# Review of a helical binder against a bacterial DNA-repair methyltransferase

The most distinctive residue of this site is a tryptophan: a broad aromatic surface on a target helix, with greasy side chains around it and an aspartate close by. The target is methylated-DNA--[protein]-cysteine S-methyltransferase from Bacteroidales, a protein that repairs alkylated DNA. Every structure and every binding outcome below is computed; nothing here has been measured.

Target sequence: MARMIYTQIYSSPCGKLLLGSFEDKLCLCYWLDHSQGIVSSLERSLQAKMVMGSNEVLEQAMLELNEFFSGVRTEFNTPLLLHGTNFQISVWTALLDIPLGQVATYACLAHWIGNPKAVRAIGSANKVNKIQIFLPCHRIIGSNQSLTGYAGGIEAKSWLLEWERQLADKMSHDIYL

Starting binder, 63 residues: SSEDEEEVKEALRKLHRRGILRGKDQDEEEAVNLIRFRVAKNGLKVSEETLRRLVREVLEEYQ

Structure prediction before any mutation:
Amino acid sequence: MARMIYTQIYSSPCGKLLLGSFEDKLCLCYWLDHSQGIVSSLERSLQAKMVMGSNEVLEQAMLELNEFFSGVRTEFNTPLLLHGTNFQISVWTALLDIPLGQVATYACLAHWIGNPKAVRAIGSANKVNKIQIFLPCHRIIGSNQSLTGYAGGIEAKSWLLEWERQLADKMSHDIYL
Amino acid sequence: SSEDEEEVKEALRKLHRRGILRGKDQDEEEAVNLIRFRVAKNGLKVSEETLRRLVREVLEEYQ
């Protein structure tokens, strides 16, 4: 019996995103125009089929994205399904520790996960992050401040980083009161 | 310190709320690996032995 990945398309200020949920967890948030390979990979690995539909997890994810892009949310609570190797999961989980408005280098992340020689492998894992934005791989940059290697392209990454910088500044100002 | 230990436990609970830790079926070594970098990144002073104990305690909360 085929299991279902329920999907929705979300229009963000910096591009359209394909959202997917499986078994009450968000398993997909990916730039629609670049999603073909990730969709096929996820269907094979979960042994499931994509179908347009909605559920509580997708409704929560879209609400949280609305709040993020309107400037009132800085952390996500949508439950996530991370599907990959143990190394990939450790990299993706580490992304959650990069605060909004900050960035980290691939070398820094390699050091954090206890494998300082794994810089290229971290880049590869970051490249196949299936849950963009919710796992903030856009916050990883090259040691020369390079923005290359982002699934949504350099414009989307730059937009997200600038947006997050603005949000972080707003929160610092509000906290001083 | 007990403040560092509580911060580790809160981070583990957040991972569970985010669906990343499965609770009942969670492999302990996988959970240790997921939290180890947070200890290093945040400068928390927790030995490897203490880290494993804290992981066990939190996972037992979801049994």
């Amino acid at each position: 019996m085929a299991r279902m990945i329920y999907t929705q398309i979300y229009s963000s200020p910096c591009g359209k995103l394909l959202l997917g949920s499986f078994e009450d967890k968000l398993c997909l948030c990916y730039w629609l125009d670049h999603s073909q390979g990730i969709v096929s990979s996820l269907e094979r690995s979960l042994q499931a089929k994509m179908v347009m539909g909605s559920n509580e997890v997708l409704e929560q994810a879209m609400l949280e994205l609305n709040e993020f892009f309107s400037g009132v949310r800085t952390e996500f609570n949508t439950p996530l399904l991370l599907h990959g190797t143990n190394f990939q999961i450790s990299v993706w989980t580490a992304l959650l520790d990069i605060p909004l408005g900050q960035v980290a280098t691939y070398a820094c992340l390699a050091h954090w996960i206890g494998n300082p020689k794994a810089v290229r492998a971290i880049g590869s894992a970051n490249k196949v992050n299936k849950i963009q934005i919710f796992l903030p791989c856009h916050r990883i940059i090259g040691s020369n401040q390079s923005l290359t290697g982002y699934a949504g392209g350099i414009e989307a990454k730059s937009w997200l980083l600038e947006w997050e910088r603005q949000l972080a500044d707003k929160m610092s100002h509000d906290i001083y009161l | 310190s007990s403040e560092d230990e509580e911060e580790v436990k809160e981070a583990l609970r957040k991972l569970h709320r985010r669906g990343i830790l499965r609770g009942k079926d969670q492999d302990e070594e996988e959970a240790v690996n997921l939290i180890r970098f947070r200890v290093a990144k945040n400068g928390l002073k927790v030995s490897e032995e203490t880290l494993r104990r804290l992981v066990r305690e939190v996972l037992e909360e979801y049994q």

The tryptophan is target Trp112. In the starting model, Phe37 on the binder's second helix rests against it and against target Ala94, Asp97 and Ile113. Nearby, binder Arg38 forms a salt bridge with target Asp97, and the side chain of Lys41 hydrogen-bonds to that residue's backbone. At the other end of the interface, Arg18, at the end of the first helix, reaches a target loop running from Phe76 to Leu80. Gly19 and Ile20 follow it in the binder's connecting loop.

Each mutant below is built on the running best at that point.

## Trial 1: L15I

L15I in the binder is expected to lower affinity for the target, and by a wide margin. The running best stays as it is. Leu15 sits on the first helix, where it only grazes target Thr93. With isoleucine there, the model no longer settles on a trustworthy placement, so no new contacts can be read. The two side chains are equal in size and greasiness, but isoleucine branches closer to the backbone; a probable reading is that this spot is sensitive to shape.

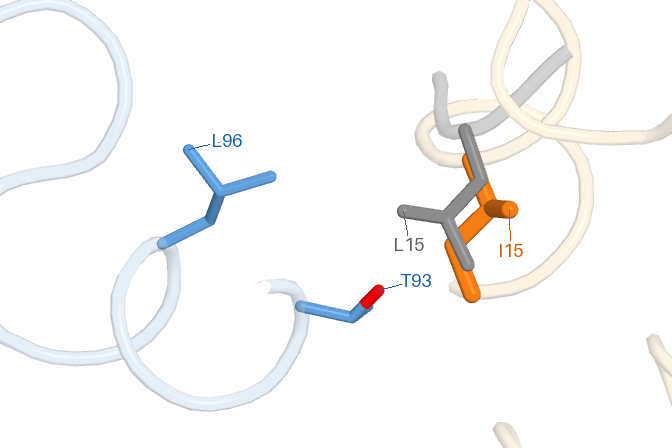
Close-up of L15I, with the old side chain in gray, the new one in orange and target residues Thr93 and Leu96 in blue. Each close-up shows one of several predicted models, with close polar atoms joined by dashes; a bond that most other predictions lack is treated as absent in the text.

## Trial 2: I20L/K41F

The predicted binding outcome for I20L/K41F, with the running best as the point of comparison, is a large loss, and the mutant is set aside. Ile20, in the loop after the first helix, lies against target Leu82. Lys41, near the end of the second helix, rests on target Asp97 and Trp112 and hydrogen-bonds to the backbone of Asp97. Neither new residue has a reliable modelled position. Phenylalanine could suit Trp112 but cannot replace lysine's charge or its hydrogen bond, which may be the cost. The pair does not show which substitution matters more.

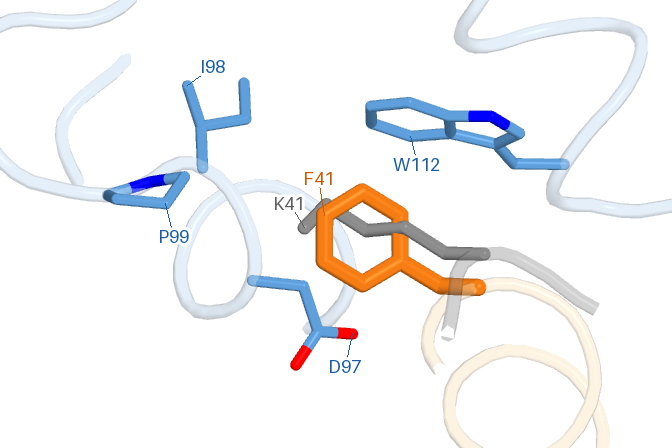
Close-up of K41F, with target residues Asp97, Ile98, Pro99 and Trp112.

## Trial 3: L15H/K41V

Under the L15H/K41V variant, interaction with the target is predicted to be strongly disfavoured, so the running best is kept. The first substitution puts a polar ring where Leu15 skims target Thr93. The second replaces Lys41, with its hydrogen bond to the Asp97 backbone, with a short, uncharged side chain. The complex is again too uncertain for its contacts to be read. Valine cannot make lysine's hydrogen bond, a plausible contributor, but the two effects are not separated.

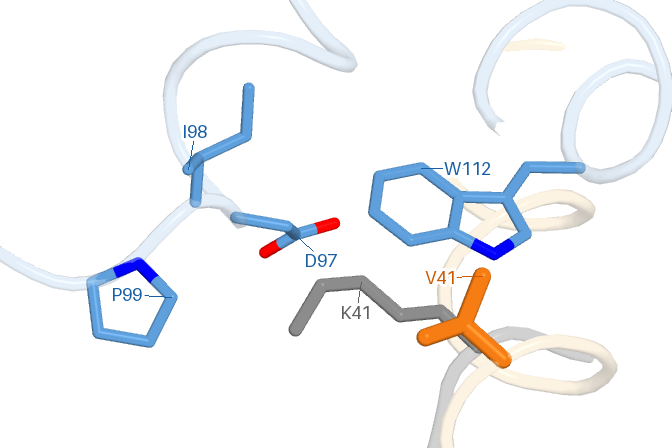
Close-up of K41V, laid onto the earlier design's pose, with target residues Asp97, Ile98, Pro99 and Trp112.

## Trial 4: R18K/A40L

Against the running best, R18K/A40L is predicted to leave the binder a much poorer binder, and it is not carried forward. Arg18 does a great deal in the model: its side chain hydrogen-bonds to the backbone of target Phe76 and Thr78 and lies along Phe76, Asn77 and Leu80, while its own backbone pairs with that of Leu80. Ala40, on the second helix, has no steady target contact. The mutant's pose is unreliable. Lysine keeps the positive charge but has fewer hydrogen-bonding groups than arginine, which may hurt; the bulkier leucine could equally be responsible.

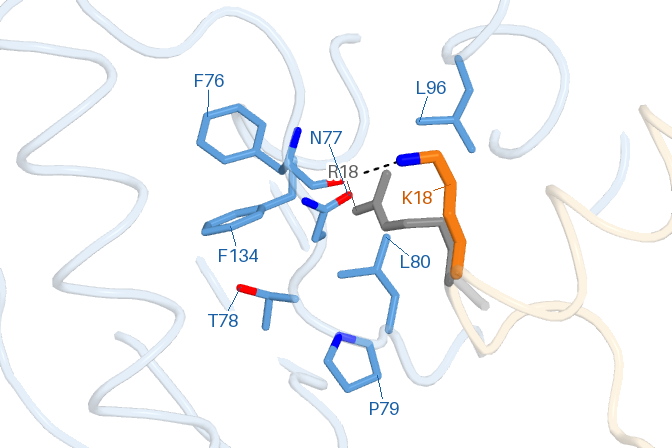
Close-up of R18K, with target residues including Phe76, Asn77, Thr78 and Leu80.

## Trial 5: G43K

G43K strengthens predicted binding to the target, by a large step, and becomes the running best. Gly43 lies in the loop just past the second helix and has no steady contact with the target. Neither does the lysine that replaces it. The one change seen at the interface is elsewhere: Phe37 now also reaches target Leu109. That is a small difference beside so large a predicted gain, and the contacts do not explain it.

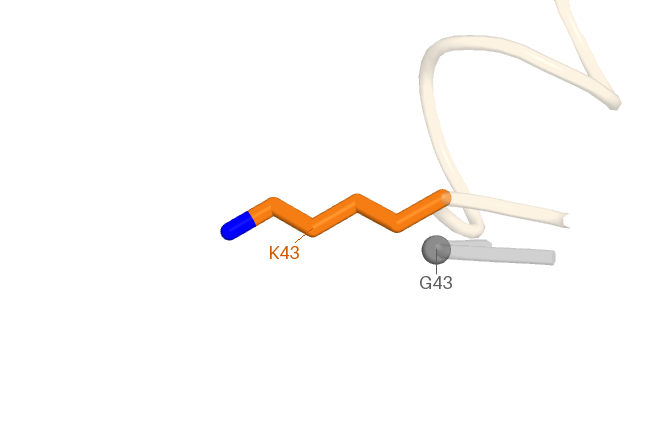
Close-up of G43K, where no target residue is close enough to be drawn.

## Trial 6: R18Q/I20L

R18Q/I20L in the binder is expected to lower affinity for the target substantially, leaving the G43K design in place. Arg18 still holds the Phe76 to Leu80 loop in the running best, and Ile20 still lies against target Leu82. Once both are changed, the model gives no dependable interface. Glutamine can hydrogen-bond, but it is shorter than arginine and uncharged, a likely handicap at this loop. The share owed to I20L remains unknown.

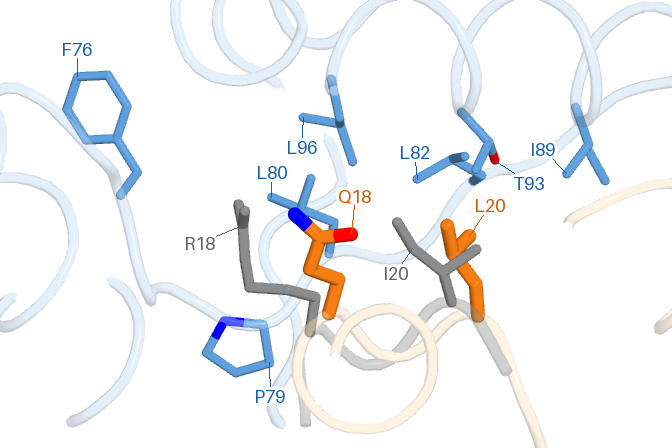
Close-up of R18Q and I20L, laid onto the earlier design's pose, with target residues including Phe76, Leu80 and Leu82.

## Trial 7: R18Y

The predicted binding outcome for R18Y, with the running best as the point of comparison, is a large loss; the substitution is dropped. Here position 18 changes alone, so the result belongs to it. Tyrosine brings an aromatic ring and a hydroxyl in place of arginine's long, charged, multiply hydrogen-bonding side chain. The complex loses its clear modelled placement, and the likeliest reason is that tyrosine cannot match arginine's several hydrogen bonds to the loop.

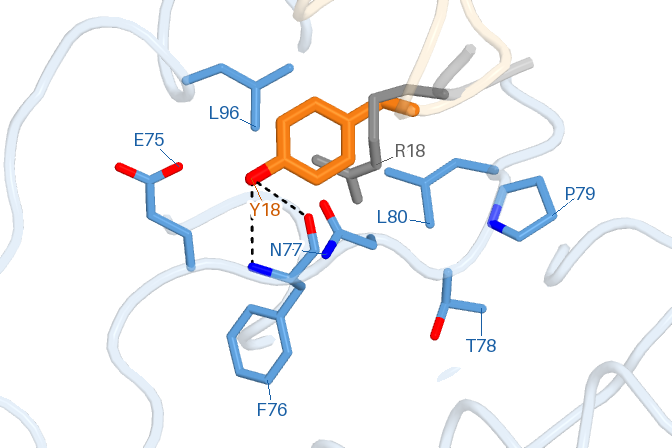
Close-up of R18Y, with target residues including Phe76, Asn77, Thr78 and Leu80.

## Trial 8: N42R

Under the N42R variant, interaction with the target is predicted to be strongly disfavoured, and the running best is unchanged. Asn42 is near the end of the second helix and has no steady target contact; the arginine has none either. The visible difference is at the helix's other end, where binder Glu30 no longer rests against target Asn86. That single lost contact is thin evidence for a large predicted drop, which stays largely unexplained.

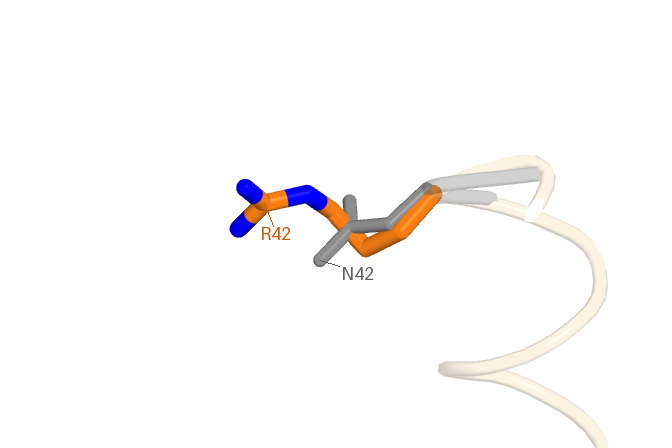
Close-up of N42R, where no target residue is close enough to be drawn.

## Trial 9: I20L/K41F

Against the running best, I20L/K41F is predicted to leave the binder a much poorer binder, so nothing is carried forward. This pair also appears in trial 2, but here it is tested with Lys43 present. Lys41 again gives up its charge and its hydrogen bond to the Asp97 backbone, while Ile20 gives up its place against target Leu82. The modelled pose is once more undependable. Lys43 does not rescue the pair, and the two substitutions are still not separated.

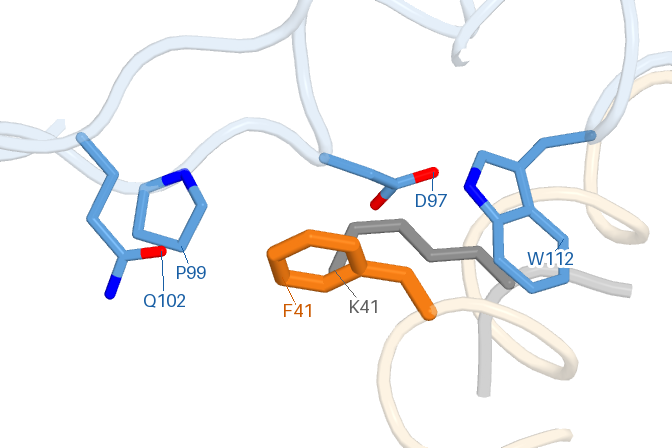
Close-up of K41F, with target residues Asp97, Pro99, Gln102 and Trp112.

## Trial 10: A40G/N42R

A40G/N42R strengthens predicted binding to the target, a plain gain, and the double mutant becomes the running best. Ala40, which rests on target Trp112 in the G43K design, becomes a glycine that scarcely meets it. Arg42 still has no steady target contact. Elsewhere, Phe37 gains target Ser90 and Val91 and Ile20 gains Leu80, while Glu30 loses Asn86 and Leu34 loses its firm hold on Ile89 and Thr93. Removing the methyl group at position 40 may let Phe37 settle more deeply. N42R alone is predicted to be harmful in trial 8, so its benefit here, if any, depends on its partner; A40G alone is untested.

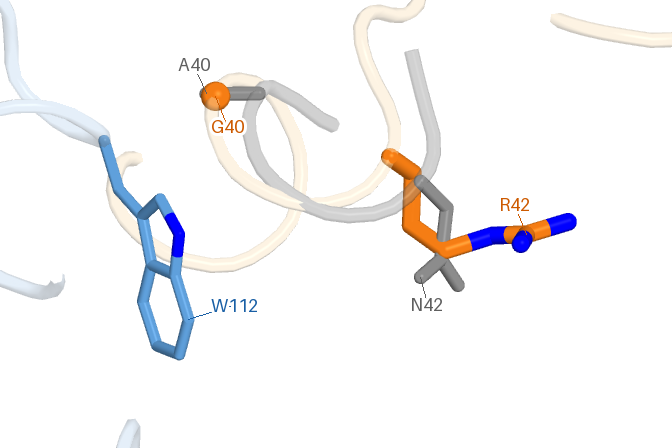
Close-up of A40G and N42R, with target residue Trp112.

## Trial 11: G19Y

G19Y in the binder is expected to lower affinity for the target by a wide margin, and the running best is retained. Gly19 sits in the loop after the first helix, where its backbone hydrogen-bonds to target Lys25. With tyrosine, no pose can be trusted. The backbone could in principle still make that bond, so the probable problem is the bulk of the new side chain in a place that has had none.

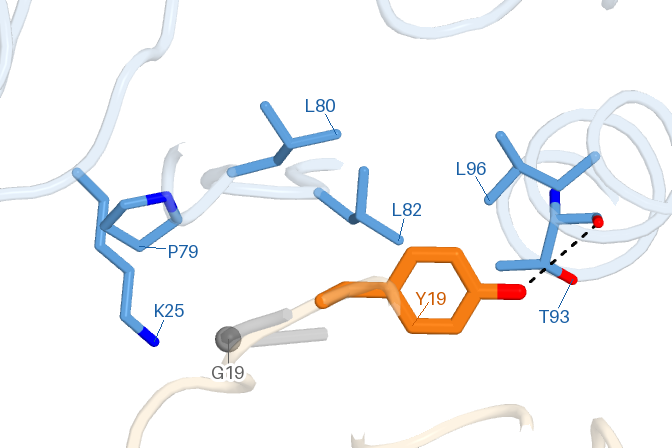
Close-up of G19Y, with target residues including Lys25, Leu80 and Leu82.

## Trial 12: F37I

The predicted binding outcome for F37I, with the running best as the point of comparison, is a large loss, and Phe37 stays. In the running best it touches target Ser90, Val91, Ala94, Leu109, Trp112, Ile113 and Ile122. Isoleucine keeps only Ser90 and Ile113. The whole pose shifts, and Arg18 loses Asn77, Leu80 and its hydrogen bond to the Thr78 backbone, though Ile20 gains Leu96. Isoleucine is greasy but smaller and not aromatic, so it probably fills the pocket poorly.

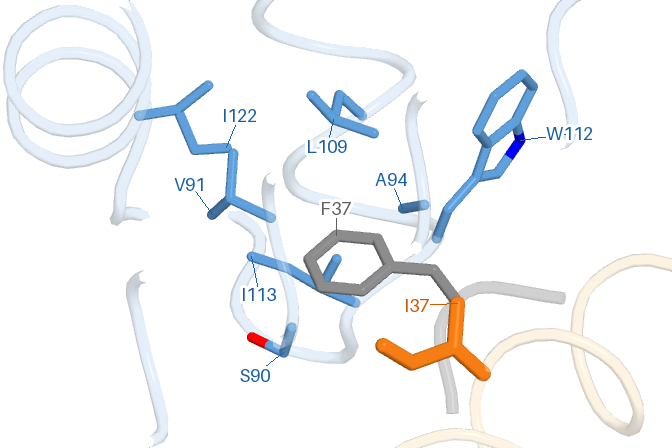
Close-up of F37I, with target residues including Val91, Leu109, Trp112 and Ile122.

## Trial 13: N33Y/L34M

Under the N33Y/L34M variant, interaction with the target is predicted to be strongly disfavoured; the mutant is discarded. Both positions are on the second helix and touch the target only lightly, Asn33 near Asn86 and Ser90, Leu34 near Ile89 and Thr93. The new complex has no dependable placement. Tyrosine's added bulk may be hard to fit at this close edge, but the pair leaves the cause open.

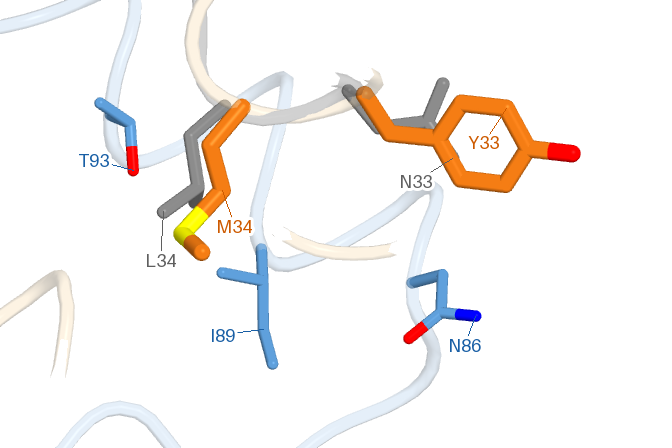
Close-up of N33Y and L34M, laid onto the earlier design's pose, with target residues Asn86, Ile89 and Thr93.

## Trial 14: V32A/R42N

Against the running best, V32A/R42N is predicted to leave the binder a much poorer binder, and it goes no further. Val32, on the second helix, has no steady target contact, nor does Arg42. The second substitution restores the original asparagine while Gly40 remains. The model loses confidence in the pose, and the contacts offer no explanation. Neither the loss of Val32 nor that of Arg42 can be blamed separately.

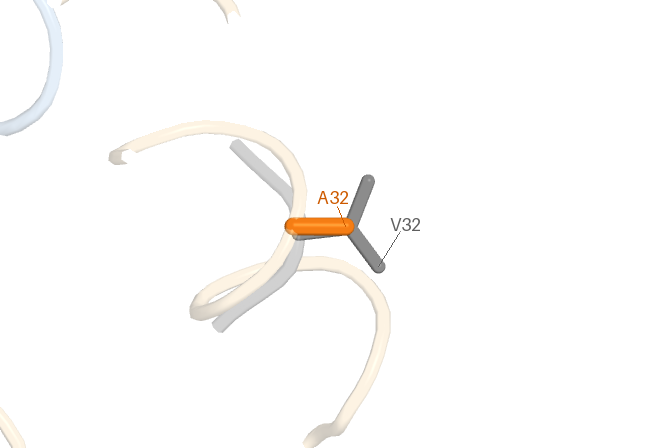
Close-up of V32A, laid onto the earlier design's pose, where no target residue is close enough to be drawn.

## Trial 15: R36S

R36S weakens predicted binding to the target, and the drop is large, so Arg36 is kept. This second-helix residue only brushes target Trp112 and Ile113. Serine is much shorter and uncharged, and with it the modelled complex becomes unreliable. Such light contacts do not account for the size of the effect.

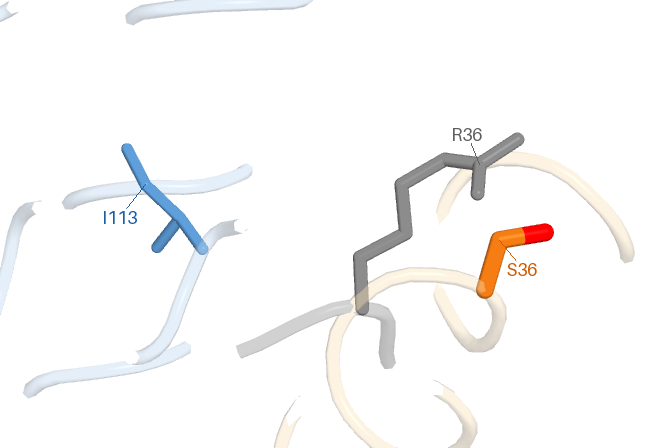
Close-up of R36S, with target residue Ile113.

## Trial 16: F37H

F37H in the binder is expected to lower affinity for the target greatly, and the running best holds. Histidine keeps target Ala94, Trp112 and Ile113, and adds Thr93 along with a hydrogen bond to Asp97. It loses Ser90, Val91, Leu109 and Ile122, while Arg38 no longer rests on Asp97 and Ile20 leaves Leu80. The new polar bond apparently does not repay the greasy contact given up.

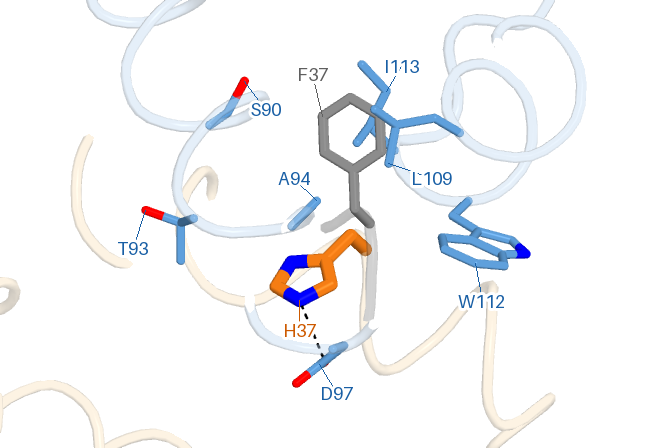
Close-up of F37H, with target residues including Ala94, Asp97, Leu109 and Trp112.

## Trial 17: R36M/F37Y

The predicted binding outcome for R36M/F37Y, with the running best as the point of comparison, is a large loss; neither substitution is adopted. Tyr37 hydrogen-bonds to target Asp97 and to the backbone of Thr93, and still lies against Ala94 and Trp112. It loses Ser90, Val91, Leu109, Ile113 and Ile122. Met36 has no steady target contact, and Ile20 again leaves Leu80. The tyrosine hydroxyl probably sits badly among greasy neighbours, though R36M may share the blame.

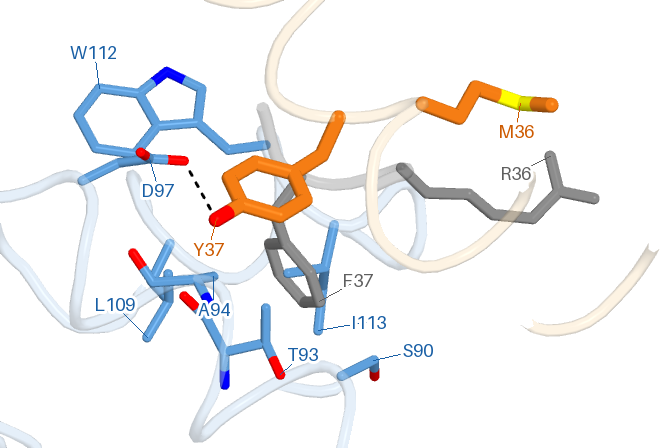
Close-up of F37Y and R36M, with target residues including Thr93, Asp97, Leu109 and Trp112.

## Trial 18: L34F

Under the L34F variant, interaction with the target is predicted to be strongly disfavoured, and Leu34 remains. Leucine touches target Ile89 and Thr93 only lightly. Phenylalanine is also greasy but larger, and the model finds no dependable pose for it. Excess bulk is the likely difficulty.

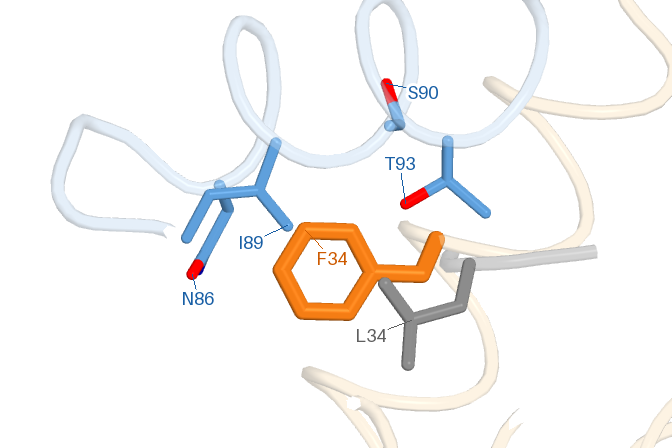
Close-up of L34F, laid onto the earlier design's pose, with target residues Asn86, Ile89, Ser90 and Thr93.

## Trial 19: R38W/K41F

Against the running best, R38W/K41F is predicted to leave the binder a much poorer binder, and it is rejected. Arg38 forms the salt bridge with target Asp97; Lys41 hydrogen-bonds to that residue's backbone and rests on Trp112. Two uncharged aromatics replace them, and no trustworthy pose results. Losing both positive charges beside an aspartate is a reasonable explanation, though the pair cannot divide the cost.

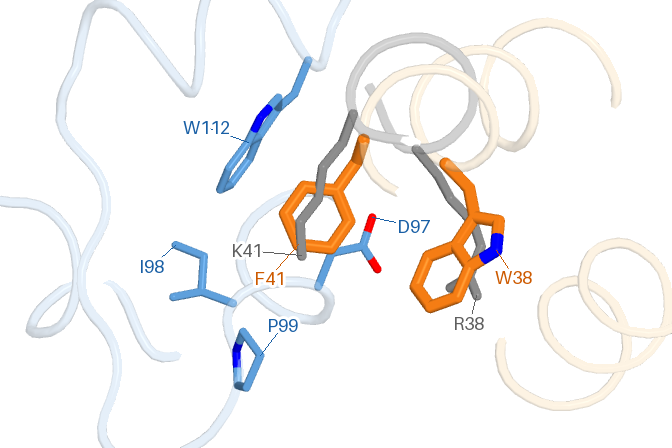
Close-up of K41F and R38W, with target residues Asp97, Ile98, Pro99 and Trp112.

## The design that stands at the end

The overall best is the trial 10 mutant, which carries A40G, N42R and G43K. It is predicted to bind far better than the starting design.

Final binder: SSEDEEEVKEALRKLHRRGILRGKDQDEEEAVNLIRFRVGKRKLKVSEETLRRLVREVLEEYQ

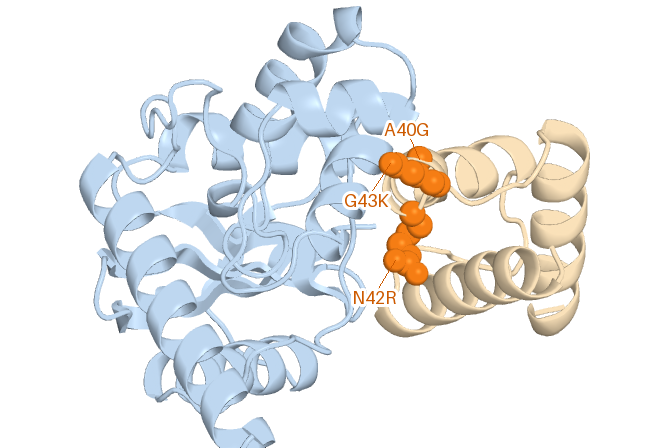
The whole final complex, with the target in pale blue, the binder in pale orange and the side chains that differ from the start as orange spheres.

## What this target wants from a binder

The predictions favor a large, nonpolar aromatic at position 37, set among target Val91, Ala94, Leu109, Trp112 and Ile122. Isoleucine and histidine each fail there alone, and tyrosine fails alongside R36M. Hydrogen bonds to Asp97 do not compensate in either polar variant.

They also favor arginine at position 18, gripping the Phe76 to Leu80 loop. Tyrosine fails alone; lysine and glutamine fail only in company, so the case against them is weaker. Beside it, position 19 seems to want to stay small, on the evidence of tyrosine alone.

Near target Asp97, positive side chains at 38 and 41 look worth keeping, but every change to them came with another. Ile20 is likewise never tested alone. Leucine is favored over isoleucine at 15 and over phenylalanine at 34, and arginine over serine at 36.

Finally, positions with little or no target contact still matter in these predictions. Lys43 helps without touching the target, and Arg42 is favored only together with Gly40. Avoid adding bulk at the tight edges, trading Phe37 for polarity, or judging a substitution by its direct contacts alone.